# Shaping a nanobody against a helix-turn-helix domain protein

The target, a helix-turn-helix domain protein from Alphaproteobacteria: MLAKMGQAQSSETTELRQAAGAWMREAREARGISQRELAKLLQLDYYTFISQLENGRGRIPPNRYRDWAEALGMDHKIFAKQLLMYYDPVTYEILFADDVTAAGHQEG

The starting nanobody: QLQLVESGGGLVQAGGSMRLSCAASGTIKNDLMGWHRQAPGKQRELVAKIFFSRIRYDDSVKGRFTISRDNTKNTVYLQMNSLKVEDTAVYYCAALRGPGFETVYWGQGTQVTVSS

Predicted structure:
Amino acid sequence: MLAKMGQAQSSETTELRQAAGAWMREAREARGISQRELAKLLQLDYYTFISQLENGRGRIPPNRYRDWAEALGMDHKIFAKQLLMYYDPVTYEILFADDVTAAGHQEG
Amino acid sequence: QLQLVESGGGLVQAGGSMRLSCAASGTIKNDLMGWHRQAPGKQRELVAKIFFSRIRYDDSVKGRFTISRDNTKNTVYLQMNSLKVEDTAVYYCAALRGPGFETVYWGQGTQVTVSS
Repeated sequence: MLAKMGQAQSSETTELRQAAGAWMREAREARGISQRELAKLLQLDYYTFISQLENGRGRIPPNRYRDWAEALGMDHKIFAKQLLMYYDPVTYEILFADDVTAAGHQEG
Repeated sequence: QLQLVESGGGLVQAGGSMRLSCAASGTIKNDLMGWHRQAPGKQRELVAKIFFSRIRYDDSVKGRFTISRDNTKNTVYLQMNSLKVEDTAVYYCAALRGPGFETVYWGQGTQVTVSS
């Protein structure tokens, strides 16, 4: 799907993939695990895929979302919702456009 | 830790315009940024939010307020036109980041007073 058309790739798409990568890195580091350790938890042969994702290249396959959420210690719905915002913001807006959340989180 | 400082508030007559600024102490390009407001005796409520090119407004301000950001200056703006007395509130800038956007940073707020 990406880069299928002859149009120049959107800079926003690139920025969203980089933001997703930064988000994944933060989640991994919050767990205190290395890229190699995460690769082992996900049963990947090597960490290069994780390194590429964290640098904004590629995307997590949807059939692995549950595995990634568990490895990162995140609720499955929160994880999937966050990735949808980065990977498919149009669908995110359709599903969650009216999600007006008061600031109520105590994490600082 | 990220710090946010609002500016640009003050007194304005109904029908007037005002632009608020929110300066961040670091990069905000990957954050969900928002403006909230709290009128006397009321709860803080969302006014507008922006994430990359995705923008949402509370219905009470649609067509009158415009949120924007300048990532090179780490600054978010709220252009407020056709101001009403009901817009009188303290306006707060917020930055949401981290897994599930669970980390929230708030500014100190800037007072906007709309006189009739």

The site is mostly helical. The binder's CDR2 meets a hydrophobic patch of target Leu16, Met85 and Tyr86, along with the acidic Glu12, Glu93 and Asp98. CDR1 touches target Ala19, while CDR3 lies against target Trp23, Ala27, Met74, Gln82 and Met85.

Every structure and every verdict on binding here is computed, not measured. Numbering runs sequentially along each chain, and substitutions are always in the binder. Each mutant is compared with the parent sequence, meaning the best design so far.

## Phe51Met + Gly100Leu

Binder Phe51 rests on target Leu16, Met85 and Tyr86, while Gly100 grazes target Trp23, Met74, Ile78 and Gln82. Does Phe51Met + Gly100Leu improve binding?

No, it makes predicted binding worse. The mutant cannot be placed reliably, so its contacts are unknown. Methionine may cover the patch less well than a ring, or leucine may crowd CDR3.

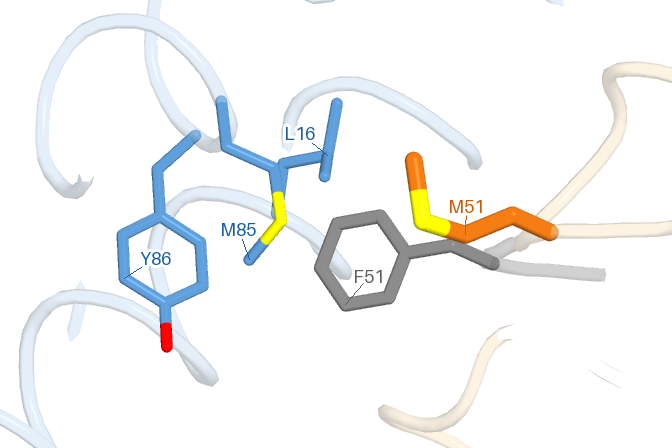
Phe51Met beside target Leu16, Met85 and Tyr86, with the old side chain gray, the new one orange and target residues blue. Dashes in these pictures mark polar contacts in a single prediction; the discussion ignores those that don't recur across predictions.

## Arg54Asp + Gly98Tyr

Binder Arg54 forms salt bridges with target Glu12 and Glu93 and leans on Pro89. The binder's Gly98 backbone hydrogen-bonds to target Trp23. What does Arg54Asp + Gly98Tyr do to affinity?

It is predicted to reduce it, and no dependable arrangement emerges. Aspartate would put a negative charge near the glutamates, and tyrosine may not fit where glycine does.

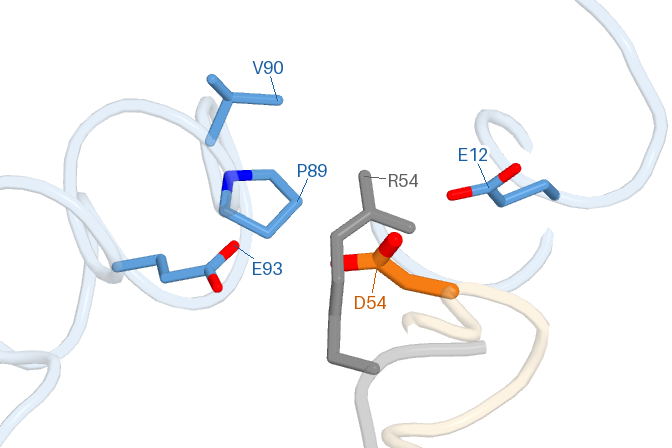
Arg54Asp with target Glu12, Pro89, Val90 and Glu93.

## Phe51Arg + Arg56Glu

Binder Phe51 covers the hydrophobic patch, while Arg56 pairs with target Asp98 and hydrogen-bonds to the neighbouring Ala97 backbone. Which binds more strongly, Phe51Arg + Arg56Glu or the parent sequence?

The parent sequence, by prediction. The mutant's geometry is uncertain, but burying a charge in the patch and reversing one beside an aspartate could both be costly.

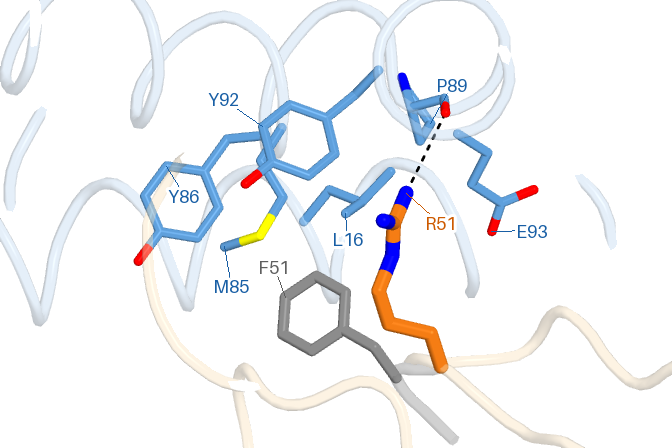
Phe51Arg among target residues including Leu16, Met85 and Tyr86.

## Phe51Tyr + Arg54Asn

Binder Phe51 lies on target Leu16, Met85 and Tyr86, and Arg54 bridges target Glu12 and Glu93. Does Phe51Tyr + Arg54Asn help?

No, binding is expected to weaken, and no trustworthy structure results. Asparagine cannot form the salt bridges, and tyrosine's hydroxyl may lack a partner.

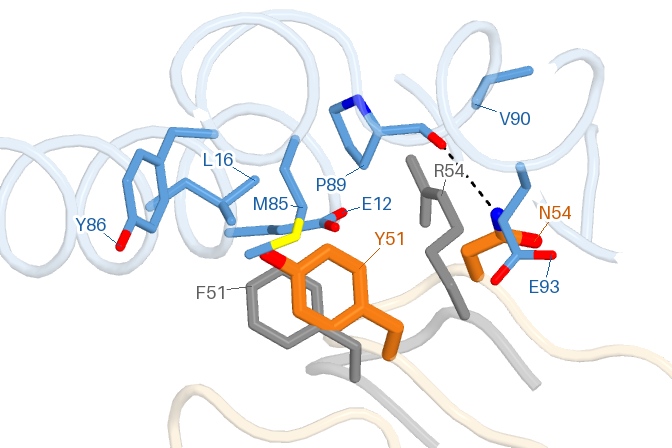
Phe51Tyr + Arg54Asn with target Glu12, Leu16, Met85, Tyr86 and Glu93.

## Arg54Val + Gly100Phe

Binder Arg54 reaches the target glutamates, whereas Gly100 only skims the surface around target Ile78. How does Arg54Val + Gly100Phe affect affinity?

Computed affinity falls, with the placement left unresolved. Valine lacks arginine's reach and charge, and a phenyl ring may overfill the space beside CDR3.

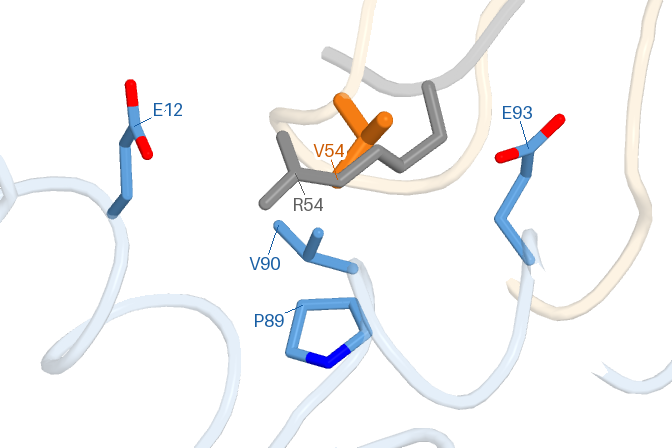
Arg54Val with target Glu12, Pro89, Val90 and Glu93.

## Leu32Ile + Phe51Trp

Binder Leu32, in CDR1, brushes target Met85, part of the patch under binder Phe51. Which holds the target better, Leu32Ile + Phe51Trp or the parent sequence?

The mutant is predicted to be stronger and becomes the parent sequence. Trp51 keeps target Leu16, Met85 and Tyr86 as partners, and Ile32 grazes target Thr101. The binder shifts, and its Gly100 backbone gains a hydrogen bond to target Gln82. The broader indole plausibly covers the patch better, though isoleucine may contribute.

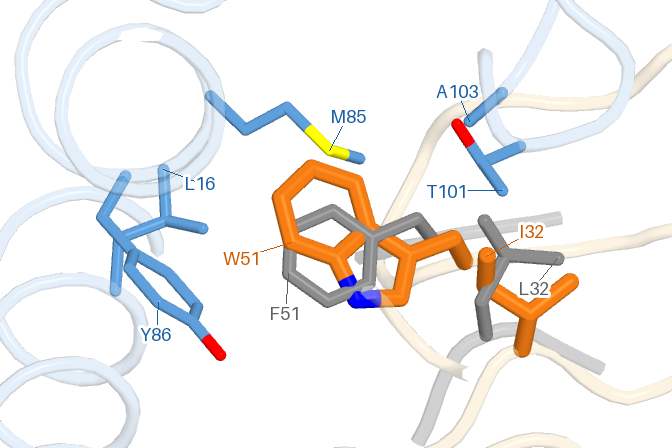
Leu32Ile + Phe51Trp with target Leu16, Met85, Tyr86 and Thr101.

## Arg54Leu + Phe101Trp

Binder Arg54 now touches target Pro89 and pairs with Glu93, while Phe101, in CDR3, sits on target Met85. Does Arg54Leu + Phe101Trp improve binding?

No, modelled binding is worse. Leu54 still touches both partners, but without a salt bridge, and Trp101 meets target Gln82 and Met85. The binder moves, bringing its Leu46 onto target Thr101 and its Lys49 onto target Val100, while its Gly100 loses the hydrogen bond. The added packing apparently fails to repay the lost polar contacts.

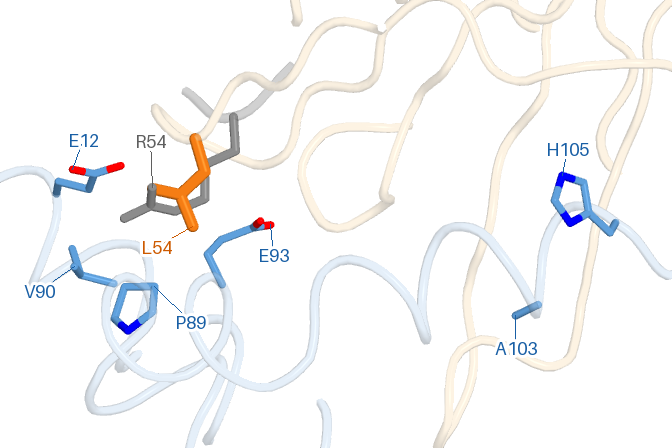
Arg54Leu among target residues including Glu12, Pro89 and Glu93.

## Arg54Leu + Leu96Thr

Binder Arg54 pairs with target Glu93, while Leu96, in CDR3, has no lasting contact. What does Arg54Leu + Leu96Thr do to affinity?

It lowers predicted affinity and leaves the contacts uncertain. With Arg54Leu faring poorly beside different companions, the missing charge is the likelier cause.

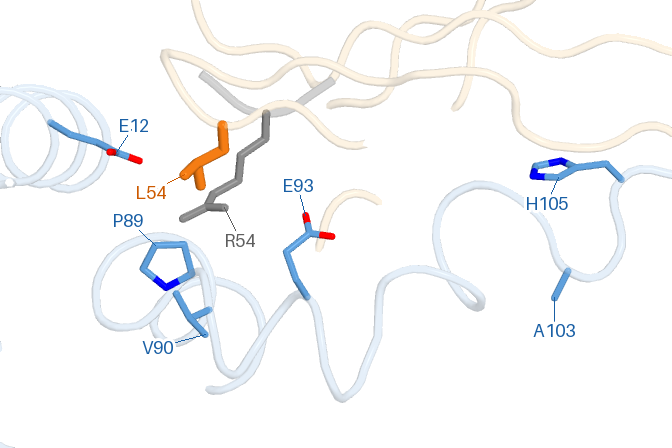
Arg54Leu with target Glu12, Pro89, Val90 and Glu93.

## Leu96Thr + Glu102Lys

Neither Leu96 nor Glu102 of the binder's CDR3 consistently touches the target. How does Leu96Thr + Glu102Lys rank against the parent sequence?

The mutant appears stronger in the prediction, and both substitutions carry forward. Neither new residue settles on the target, although binder Pro99 gains contact with target Ala27. Direct contacts do not explain the gain. A change in loop shape, or a more positive charge near an acidic site, might.

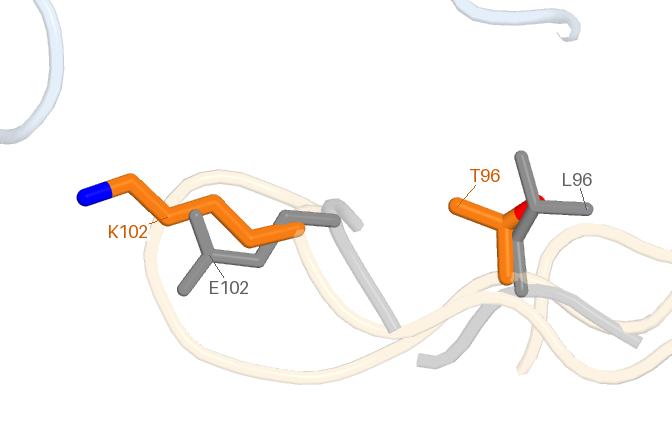
Leu96Thr + Glu102Lys, with no target residue near enough to draw.

## Ile32Val + Gly100Asn

Binder Ile32 lightly touches target Met85, and the Gly100 backbone hydrogen-bonds to target Gln82. Does Ile32Val + Gly100Asn strengthen binding?

No, it is predicted to weaken it. Val32 has no stable contact, and Asn100 rests on target Ile78 without the hydrogen bond. Binder Gly98 also loses its backbone bond to target Gln82, and Pro99 leaves target Ala27. A side chain at position 100 may unseat the loop.

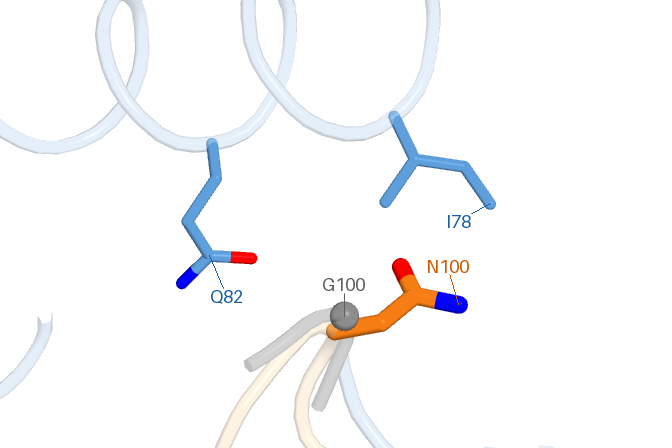
Gly100Asn with target Ile78 and Gln82.

## Phe52Tyr + Gly100Glu

Binder Phe52, in CDR2, lies along target Glu15, Leu16 and Ala19, while Gly100 bonds to target Gln82. What happens to affinity with Phe52Tyr + Gly100Glu?

Predicted affinity drops sharply, and no convincing complex emerges. Glutamate may bring bulk and charge into a tight turn, though the added hydroxyl could also interfere.

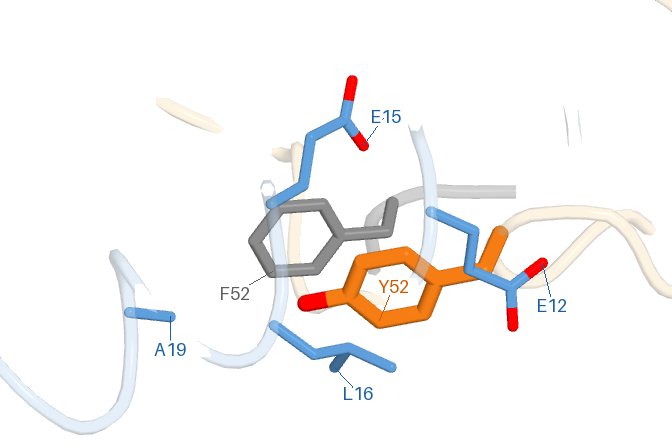
Phe52Tyr with target Glu12, Glu15, Leu16 and Ala19.

## Arg54Ile + Gly98Phe

Binder Arg54 bridges target Glu12 and Glu93, and the Gly98 backbone bonds to target Gln82. Which binds more strongly, Arg54Ile + Gly98Phe or the parent sequence?

The parent sequence, by a wide computed margin. The mutant has no reliable placement, but isoleucine cannot pair with the acids, and phenylalanine may distort a turn that needs glycine's flexibility.

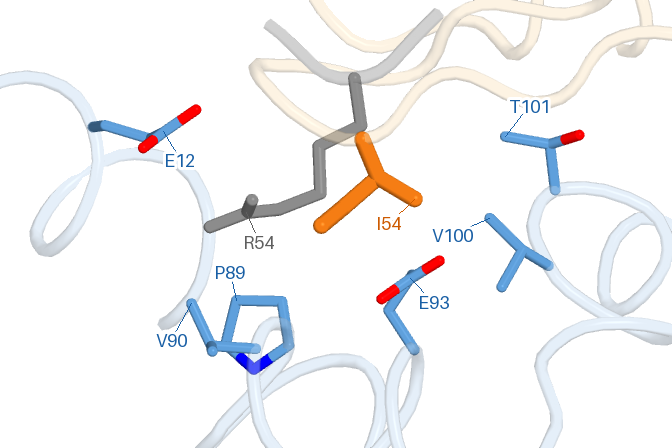
Arg54Ile among target residues including Glu12, Pro89 and Glu93.

## Asn30Asp + Phe101Gly

Binder Asn30, in CDR1, touches target Ala19, and Phe101 presses on target Gln82 and Met85. Does Asn30Asp + Phe101Gly improve binding?

No, predicted binding is far worse, with no clear structure to inspect. Glycine removes the ring's entire packing surface, and aspartate may be unwelcome beside an acidic helix.

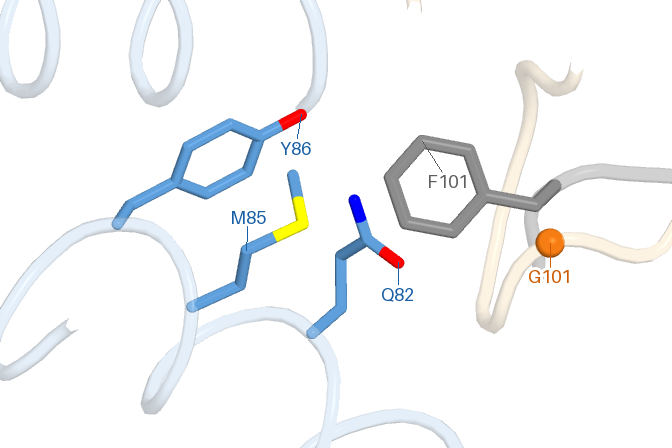
Phe101Gly with target Gln82, Met85 and Tyr86.

## Ile32Val + Phe101Gly

Binder Ile32 only skims target Met85, whereas Phe101 lies firmly against it and target Gln82. What does Ile32Val + Phe101Gly do to affinity?

It greatly reduces modelled affinity, and the geometry is again unresolved. The shared Phe101Gly points to the missing ring, although valine may add to the damage.

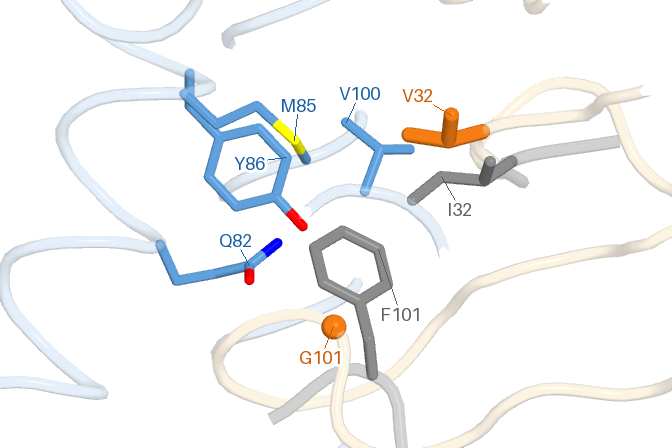
Ile32Val + Phe101Gly with target Gln82, Met85, Tyr86 and Val100.

## Phe101Trp + Val104Glu

In the binder's CDR3, Phe101 contacts target Gln82 and Met85, and Val104 leans on target His105. Which ranks higher, Phe101Trp + Val104Glu or the parent sequence?

The mutant is expected to bind more strongly and becomes the parent sequence. Trp101 keeps both partners and adds target Tyr86, Glu104 merely brushes target His105, and binder Pro99 gains target Trp23. The larger ring probably helps, though its effect is not isolated. If so, the earlier Arg54Leu + Phe101Trp likely suffers from losing arginine.

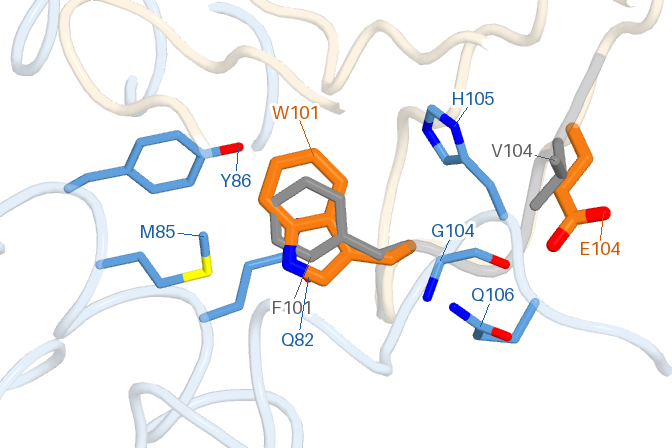
Phe101Trp + Val104Glu with target Gln82, Met85, Tyr86 and His105.

## Ile32Thr + Glu104Asp

Binder Ile32 now has no persistent contact, and Glu104 just reaches target His105. Does Ile32Thr + Glu104Asp help binding?

No, it makes computed binding much worse. Thr32 finds no steady partner, and Asp104 grazes target Ala102 and Ala103. Binder Leu46 gains target Val100 and Lys49 hydrogen-bonds to the target's Asp99 backbone, but binder Gly98 loses its bond to target Gln82. The substituted residues' own contacts hardly explain so large a loss, which suggests an indirect effect on CDR3.

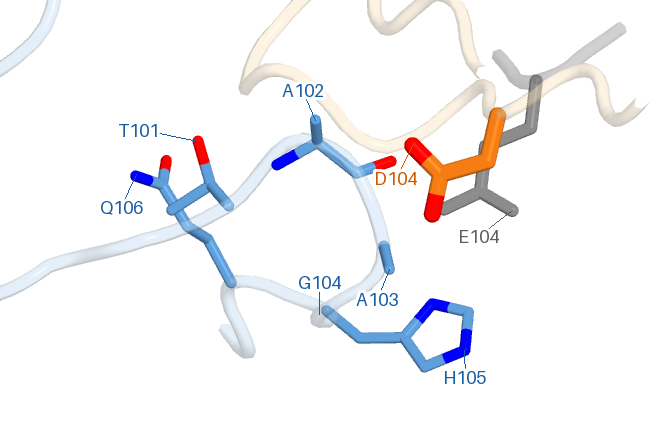
Glu104Asp among target residues including Ala102, Ala103 and His105.

## Ile32Leu + Trp101Phe

Binder Ile32 lacks a regular partner, while Trp101 spans target Gln82, Met85 and Tyr86. What does restoring the starting residues, Ile32Leu + Trp101Phe, do to affinity?

Predicted affinity falls steeply. Leu32 brushes target Val100, and Phe101 retains only target Met85. Binder Gly98 loses its bond to target Gln82, and Pro99 leaves target Glu26 and Ala27. Tryptophan, isoleucine or both seem to keep CDR3 seated.

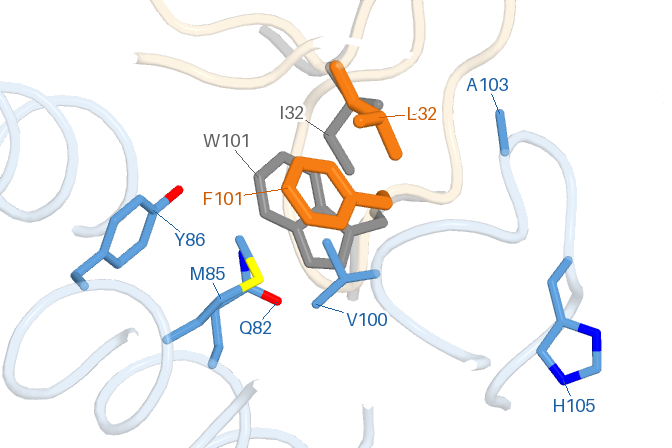
Ile32Leu + Trp101Phe with target Gln82, Met85, Tyr86 and Val100.

## Phe52Tyr + Arg56Asp

Binder Phe52 rests on target Glu15, Leu16 and Ala19, and Arg56 forms a salt bridge with target Asp98. Which binds more strongly, Phe52Tyr + Arg56Asp or the parent sequence?

The parent sequence is predicted to be far stronger, and the mutant's contacts cannot be assigned. Aspartate would turn an attraction into a repulsion, and tyrosine, present in another large loss, may share the blame.

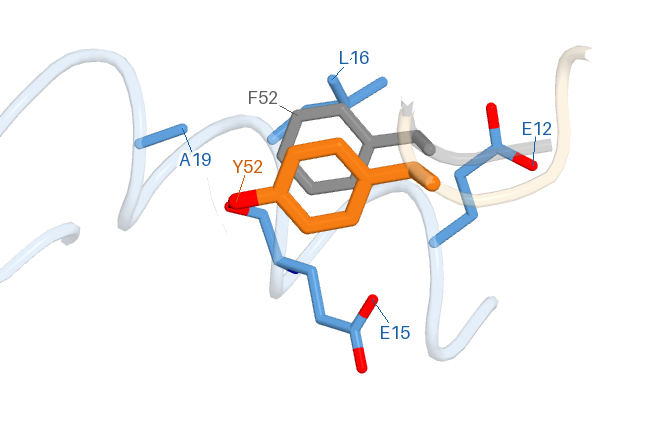
Phe52Tyr beside target Glu12, Glu15, Leu16 and Ala19.

## What the target wants from a binder

The best design carries Leu32Ile + Phe51Trp + Leu96Thr + Phe101Trp + Glu102Lys + Val104Glu. It is predicted to bind far better than the starting nanobody, with moderate confidence in its modelled interface.

Its sequence: QLQLVESGGGLVQAGGSMRLSCAASGTIKNDIMGWHRQAPGKQRELVAKIWFSRIRYDDSVKGRFTISRDNTKNTVYLQMNSLKVEDTAVYYCAATRGPGWKTEYWGQGTQVTVSS

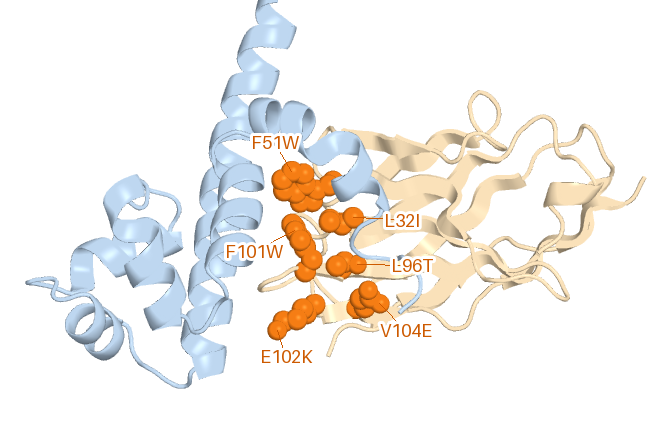
The whole final complex, with the target pale blue, the binder pale orange and side chains that differ from the start as orange spheres.

The predictions favor large aromatic side chains over the hydrophobic patch: binder Trp51 on target Leu16, Met85 and Tyr86, and binder Trp101 on target Gln82, Met85 and Tyr86. Alongside, binder Phe52 covers target Glu15, Leu16 and Ala19, with binder Asn30 also touching that alanine.

At the acidic rim they favor long, positive side chains, with binder Arg54 reaching target Glu12 and Glu93, and Arg56 reaching target Asp98. Binder Ser53 adds a hydrogen bond to target Glu12.

In CDR3 they favor the compact Gly98, Pro99, Gly100 turn. Its glycine backbones bond to target Gln82, while the proline nestles against target Trp23, Glu26, Ala27 and Met74. Binder Ile32, Thr96, Glu104 and Lys102 accompany the gains with little direct contact, so any benefit is probably indirect.

Because every mutant pairs two substitutions, each single-position lesson remains an inference. Within that limit, the predictions argue against replacing either arginine, giving either glycine a side chain, shrinking the rings at binder positions 51 and 101, adding a hydroxyl at 52, or assuming that Ile32 is free to change because it scarcely meets the target.